The target is a UrcA family protein from Sphingomonadales.

Target sequence: MNRILATGLFLGATLLSGAAHAQANAMLLAQANDRCMTTYAVRMTKTDATDDAIFAAATEGCKELKAQLFGAIDKEYPADQASGLKSQLDAAEKPNFMKLLQKIRTDRLQRGAN

Starting minibinder: DPEEEEDLDNLLAFMYSFLNLKERYSGPDARKIYQKLKKELFEKREKFVEKYGEEEFSLSAFEND

Folding the sequences together gives this model.
Amino acid sequence: MNRILATGLFLGATLLSGAAHAQANAMLLAQANDRCMTTYAVRMTKTDATDDAIFAAATEGCKELKAQLFGAIDKEYPADQASGLKSQLDAAEKPNFMKLLQKIRTDRLQRGAN
Amino acid sequence: DPEEEEDLDNLLAFMYSFLNLKERYSGPDARKIYQKLKKELFEKREKFVEKYGEEEFSLSAFEND
């Protein structure tokens, strides 16, 4: 199983620019986009916003980073693979975000809201 | 304290993003990035504790690798 969030970016030659700089760019942008989305999740779960509203706000706030990530995927992968990878990321985005929201809410209950 | 709450939010966002990286990427270059980010997470936690005092904020989920 080669899901992008599990193994799909092949970030195997990262900080050595010559060996994997193209795939390293996509990895860095994936991390940046994930951090952007996660910041919305952490902050907005403290409000009365619904999970759908949180996802919509995160998607809008992080859209530039996602566009840069998809651009890096287009540059670093053959066209077939880039298209499949972007499709997989799009399909997984909302389900994964909803799992993240649930984890954040559960962790807060276990911390006692301290 | 709103400043403490904001700093906690930022630390937690870093932590959740770091856990996503650990779960989703593999290979020797991903391990180097993972170790760098793990060190940064522990440093951020230590700065948080220094600023606000000792708190029950556990990073034990990834101390075992």

Nothing here was measured in a lab: the structures and all effects on binding are a model's predictions.

## Mutant 1: R24→I

R24, in the binder's first helix, only grazed the target's T7 and D34. Swapping it for isoleucine left predicted binding unchanged. The new side chain lay against target L9 and F10 to no apparent benefit, and the starting design remained the template.

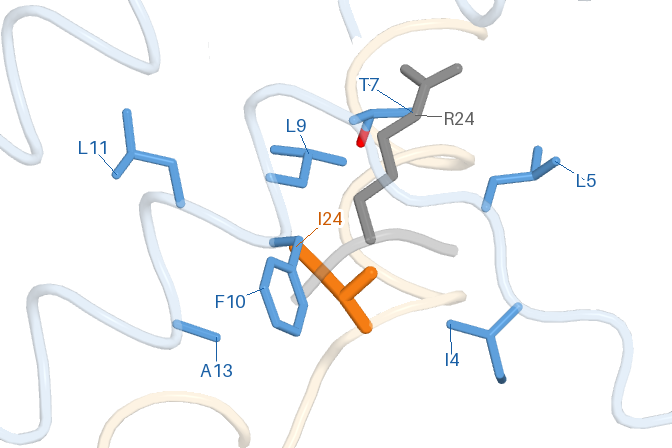
R24→I, with the old side chain in gray, the new one in orange, and target residues including T7, L9 and F10 in blue. In every panel, a dashed line is a polar contact in that particular model; some don't hold up in repeat predictions, and the text doesn't count them.

## Mutant 2: L12→Y + E23→L

In the same helix, L12 rested on target V42, while E23 brushed target L5. The pair was predicted to be neutral. Y12 kept the V42 contact and hydrogen-bonded to target R111, and L23 found no stable partner. Position 12 seemed to have room for a ring.

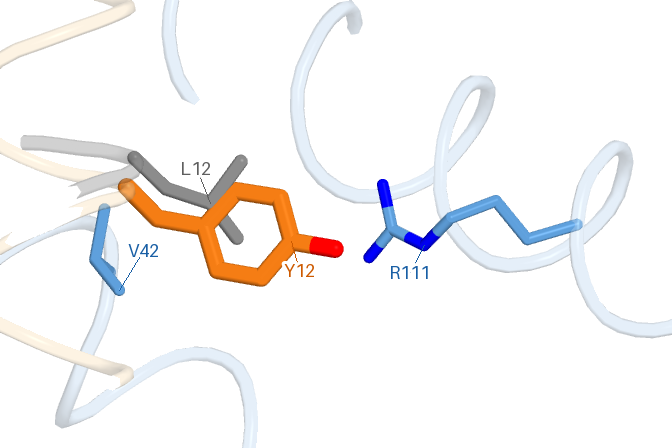
L12→Y beside target V42 and R111.

## Mutant 3: N10→W + Y16→I

The binder's N10 hydrogen-bonded to target R43. Its Y16 nestled among target T38, V42, L100, K103 and I104, with a hydrogen bond to D107. Predicted binding was sharply reduced, and the mutant could not be placed reliably on the target. Isoleucine may have been too short to replace the ring, or tryptophan too bulky for its site.

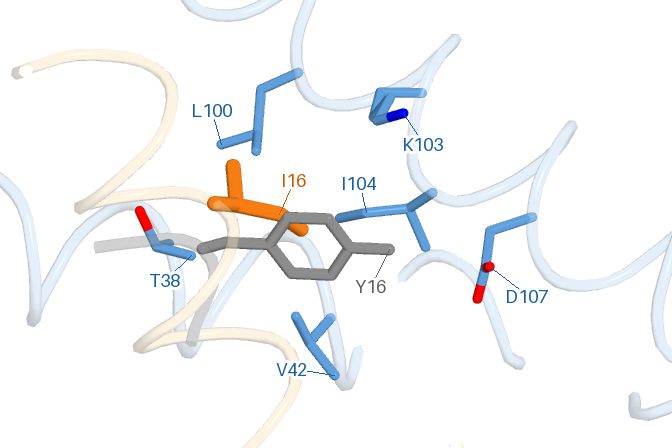
Y16→I among target T38, V42, L100, K103, I104 and D107.

## Mutant 4: S17→V

S17, in the first helix, hydrogen-bonded to target D34 and leaned on R35. Valine made little difference to predicted binding. It sat against target D34, R35 and T38, while the binder shifted and its Y16 left T38. The added packing may have offset the lost contacts.

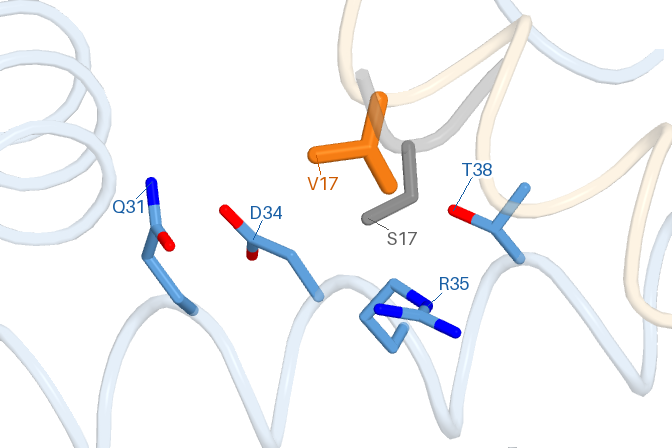
S17→V with target Q31, D34, R35 and T38.

## Mutant 5: D9→E + D29→E

The binder's D9 touched target V42 and R43 and formed a salt bridge with K46. D29, in the binder's second helix, had no lasting contact. Lengthening both acids was expected to leave affinity much as it was. The binder moved and E9 bridged to both R43 and K46, but E29 stayed free. Exposed salt bridges compete with water, which may explain why another added so little.

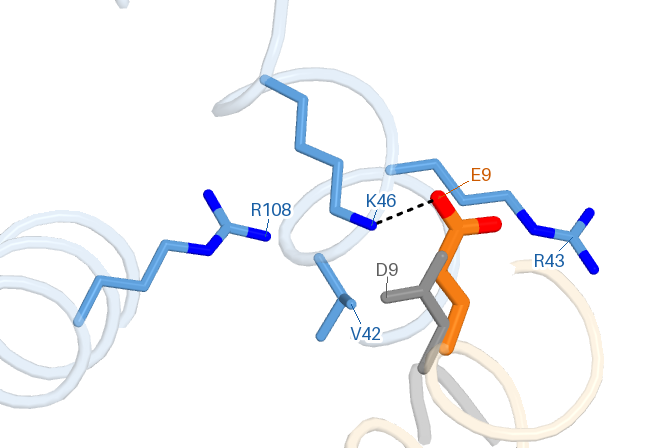
D9→E with target V42, R43, K46 and R108.

## Mutant 6: L12→E + E23→Y

These swaps replaced the leucine on target V42 and the glutamate that skimmed target L5. The predicted effect was neutral. In a shifted pose, E12 still met V42 and paired with target R108 and R111, while Y23 grazed target L9. The nearby arginines probably made an acid acceptable here.

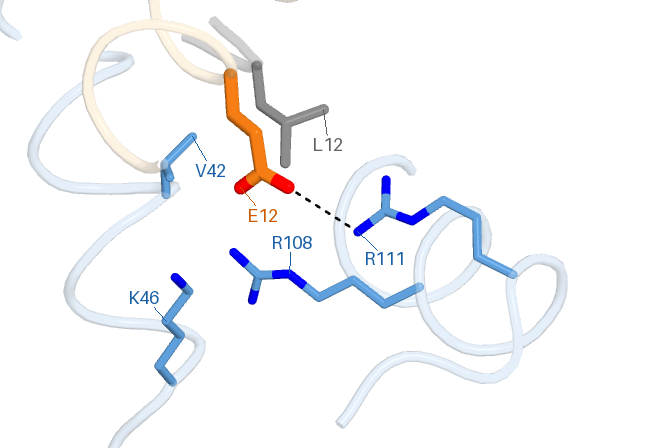
L12→E with target V42, K46, R108 and R111.

## Mutant 7: A13→L + E23→M

The binder's A13 was tucked against target T38 and T39, whereas E23 hardly reached the target. The modelled interface deteriorated badly, leaving no dependable pose. Crowding at position 13 is the likelier cause, since other mutants had tolerated swaps at 23, but A13→L was not tried alone.

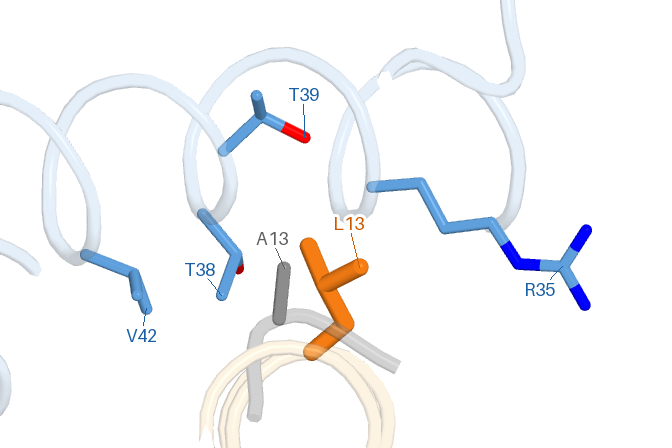
A13→L with target R35, T38, T39 and V42.

## Mutant 8: R24→A

This swap trimmed away most of the arginine that skirted target T7 and D34. Predicted binding held steady. The binder repositioned, with A24 just reaching target G12 and A13, suggesting that the arginine had contributed little to this template.

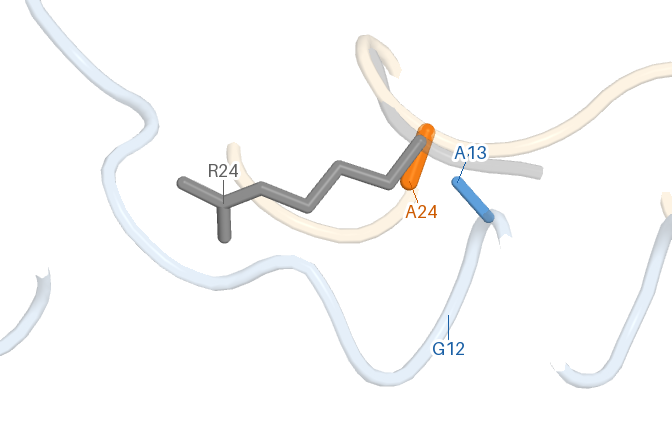
R24→A near target G12 and A13, with the old binder laid onto the new pose.

## Mutant 9: R24→L + D29→T

Two charged binder residues were replaced: R24, loosely touching target T7 and D34, and the unpartnered D29. The modelled interface was neither better nor worse. L24 met target G8 in an altered pose, and T29 made no steady contact. Neither charge appeared essential.

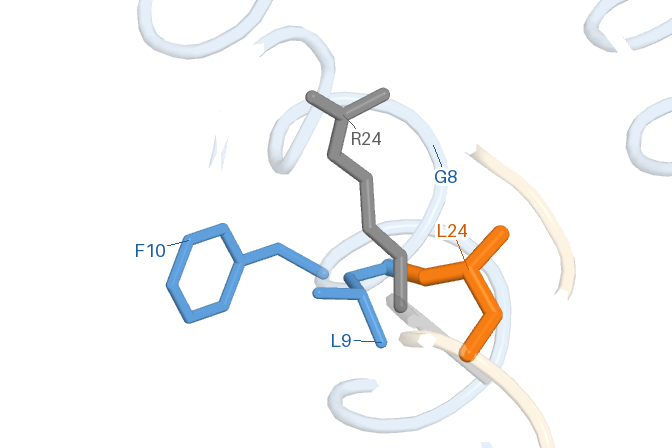
R24→L near target G8, L9 and F10, with the old binder superimposed on the new pose.

## Mutant 10: D29→E

Here D29, which had no steady hold on the target, was lengthened on its own. Predicted binding was improved, and this mutant became the template. E29 only brushed target M27, so the contacts explain neither the gain nor its absence when the swap was paired with D9→E.

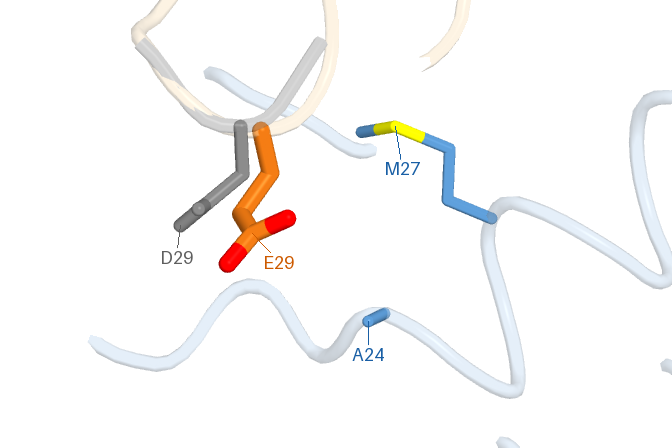
D29→E near target A24 and M27, with the old binder laid onto the new pose.

## Mutant 11: E5→Q

Early in the first helix, E5 formed a salt bridge with target K46. Removing its charge was predicted to be neutral. Q5 made only glancing contact with target K46 and N114. The bridge seemed dispensable, perhaps because the binder's D9 also paired with that lysine.

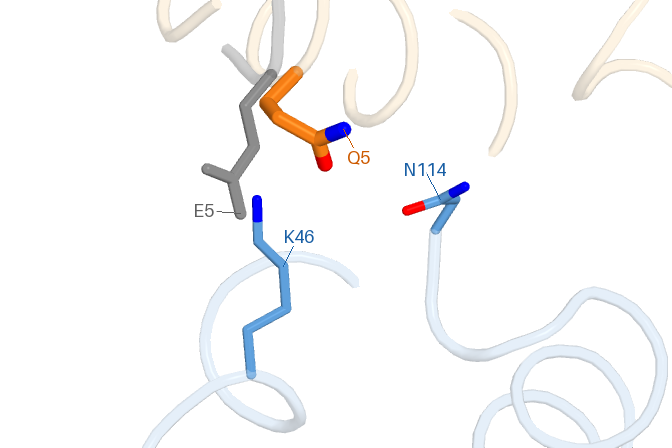
E5→Q with target K46 and N114.

## Mutant 12: N20→I + I33→L

N20, in the first helix, hydrogen-bonded to target D34, and I33, in the second, lay on target M27 and L28. The pair was expected to enhance affinity, and both swaps joined the template.

I20 now rested against D34, and L33 reached target Q31 as well as M27 and L28. The binder's Y25 gained contact with target A30, while its S17 lost the hydrogen bond to D34. Broader packing may have outweighed the lost polar bonds, though neither swap can be credited alone.

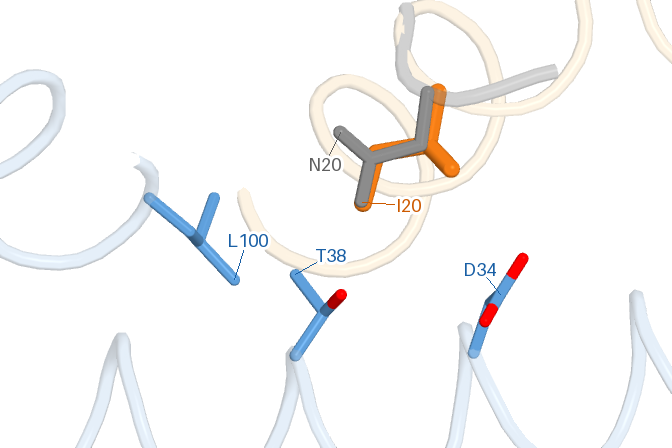
N20→I with target D34, T38 and L100.

## Mutant 13: F18→V + A61→E

Neither F18, in the first helix, nor A61, in a loop near the binder's end, had a stable target contact. The predicted effect was strongly positive, making this the new template.

The pose shifted: E61 formed a salt bridge with target K103, the binder's L19 settled against the same lysine, and V18 grazed target Q31. The charge pair may have anchored the loop, or losing the ring may have let the helix seat better.

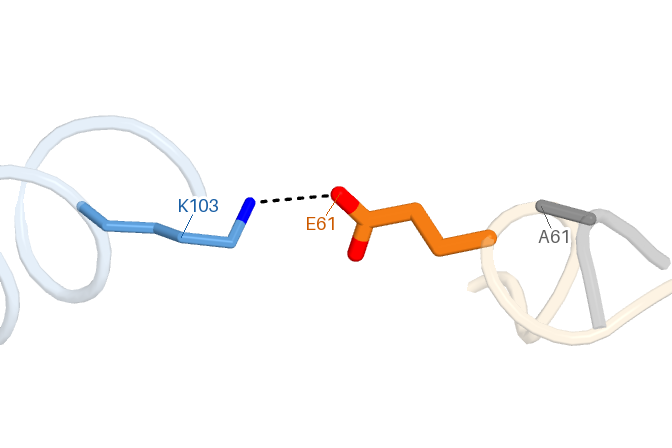
A61→E with target K103, the old binder overlaid on the new pose.

## Mutant 14: L12→V + L21→F

In this template, L12 touched target V42 and R111, and L21 lay on target M27. Swapping both was predicted to be deleterious, so neither change was kept. V12 no longer reached R111, while F21 spread over M27 and Q31.

The binder's R24 gained a salt bridge to target D34, but its A13 and Y25 lost hydrogen bonds to target T38 and D34, and its E61 parted from K103. Less bulk at one site and more at the other may have unsettled the helix's fit.

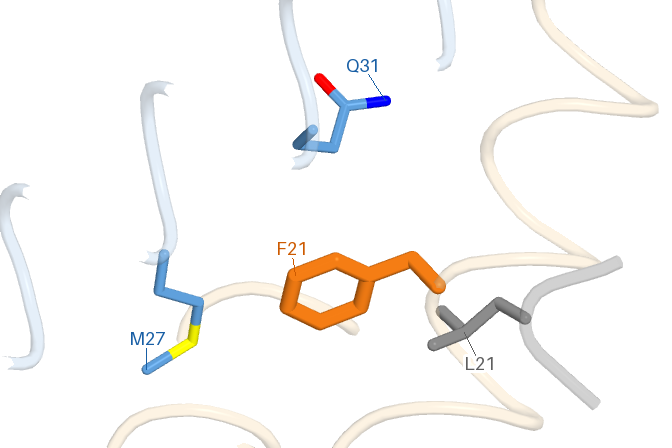
L21→F against target M27 and Q31.

## Mutant 15: S17→W + L19→Y

The binder's S17 now hydrogen-bonded to target Q31 and touched R35, while its L19 rested on target K103. With aromatics at both sites, predicted binding was greatly reduced. W17 covered target Q31, D34 and R35, and Y19 stayed on K103.

Target T38 lost its hydrogen bond to binder A13 and its contact with Y16, and binder E61 came close to the like-charged target D107. The tryptophan plausibly wedged the helices apart, though the tyrosine may share the blame.

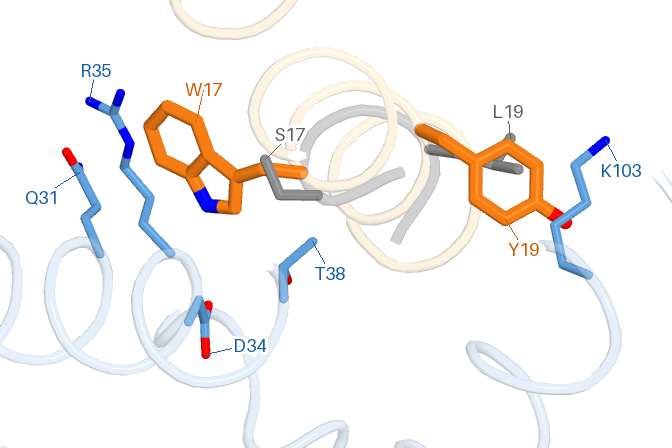
S17→W + L19→Y with target Q31, D34, R35, T38 and K103.

## Mutant 16: D9→E + N10→E

The binder's D9 contacted target V42, R43 and K46, and its neighbour N10 hydrogen-bonded to R43. Two glutamates left predicted binding unchanged. E9 added a salt bridge to R43, which E10 scarcely touched, so gain and loss may have cancelled.

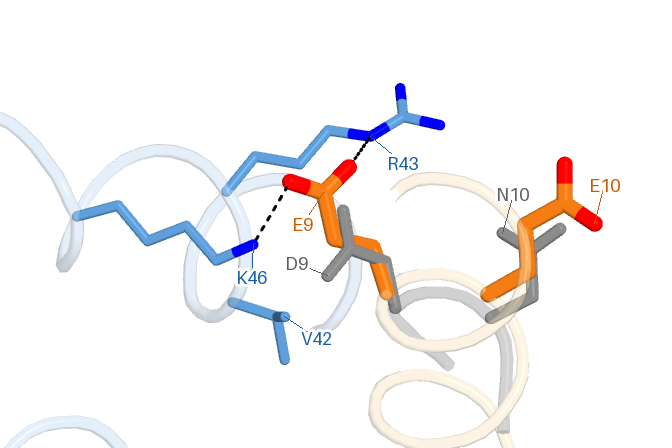
D9→E + N10→E with target V42, R43 and K46.

## Mutant 17: A13→T + F57→D

A13 fitted against target T38 and T39, with a backbone hydrogen bond to T38. F57, in a binder loop, skimmed target R111. The modelled interface came out about even. T13 kept the packing without the hydrogen bond, and D57 formed a salt bridge with R111. That bridge may have compensated for a shift that took binder L12 off target V42 and binder Y16 off T38.

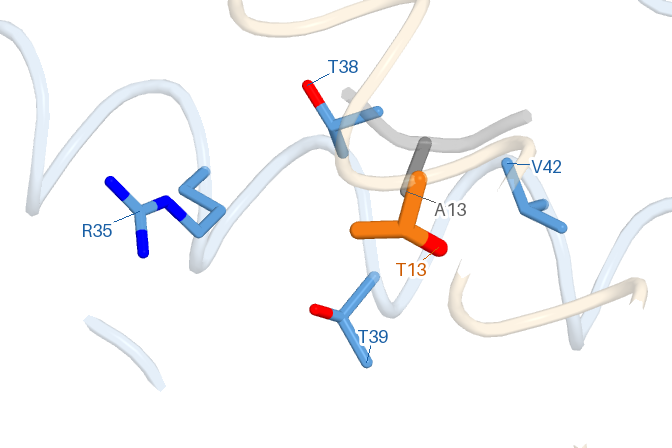
A13→T with target R35, T38, T39 and V42.

## Mutant 18: Y16→F + L21→I

The binder's Y16 spanned target T38, V42, L100, K103 and I104 and hydrogen-bonded to D107, while L21 touched target M27. The predicted effect was negative. F16 lost that hydrogen bond along with the T38 and V42 contacts, and I21 traded M27 for Q31. The binder's A13 and S17 also lost their hydrogen bonds. The tyrosine hydroxyl may help position the helix, although the swap at 21 could also be responsible.

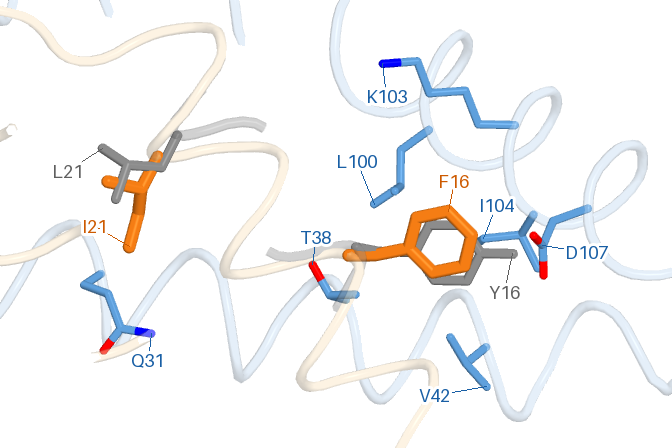
Y16→F + L21→I with target Q31, T38, V42, L100, K103, I104 and D107.

## Mutant 19: F14→Y

F14, in the first helix, lay against target R35. Adding a hydroxyl was not expected to alter affinity, and the template stood. Y14 made the same contact, presumably through the ring that both residues share.

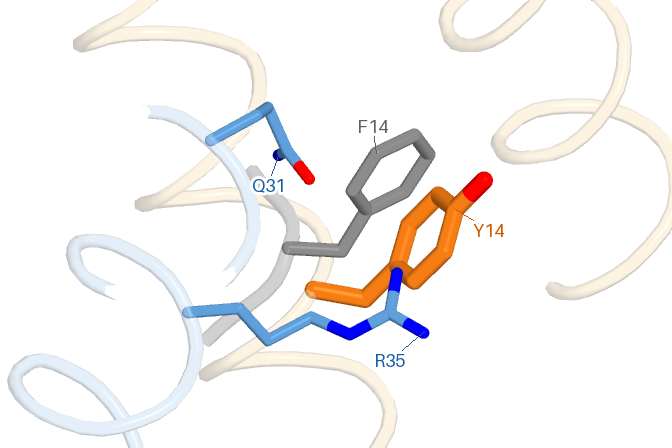
F14→Y with target Q31 and R35.

## What this target wants from a binder

The best design was mutant 13, carrying F18→V + N20→I + D29→E + I33→L + A61→E. Its interface was modelled with confidence, and its predicted binding was far better than that of the start.

Final sequence: DPEEEEDLDNLLAFMYSVLILKERYSGPEARKLYQKLKKELFEKREKFVEKYGEEEFSLSEFEND

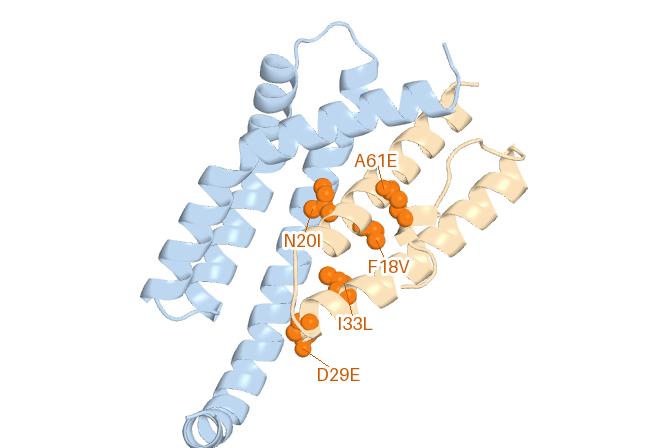
The final complex, with the target in pale blue, the binder in pale orange and the side chains that differ from the start as orange spheres.

The predictions favor a binder helix lying close along target R35, T38, T39 and V42, with small side chains at binder positions 13 and 17. Between those two, a tyrosine at 16 reaches across to target L100, K103 and I104 and hydrogen-bonds to D107. Leucines at binder positions 21 and 33 cover the patch around target M27, and isoleucine at 20 lies against target D34.

Around this core, the favored design meets the target's lysines with acids, D9 for K46 and E61 for K103, although the benefit of E61 was seen only together with V18. Glutamate at binder position 29 helped for reasons that remain unclear. Position 14 accepted either phenylalanine or tyrosine, and position 5 did not need its charge. Extra salt bridges to the target's arginines brought no net predicted gain.

The predictions argue against bulky residues at binder positions 13 and 17, and against replacing Y16 or L21. Each of these warnings comes from paired swaps, so the partner swap may have contributed.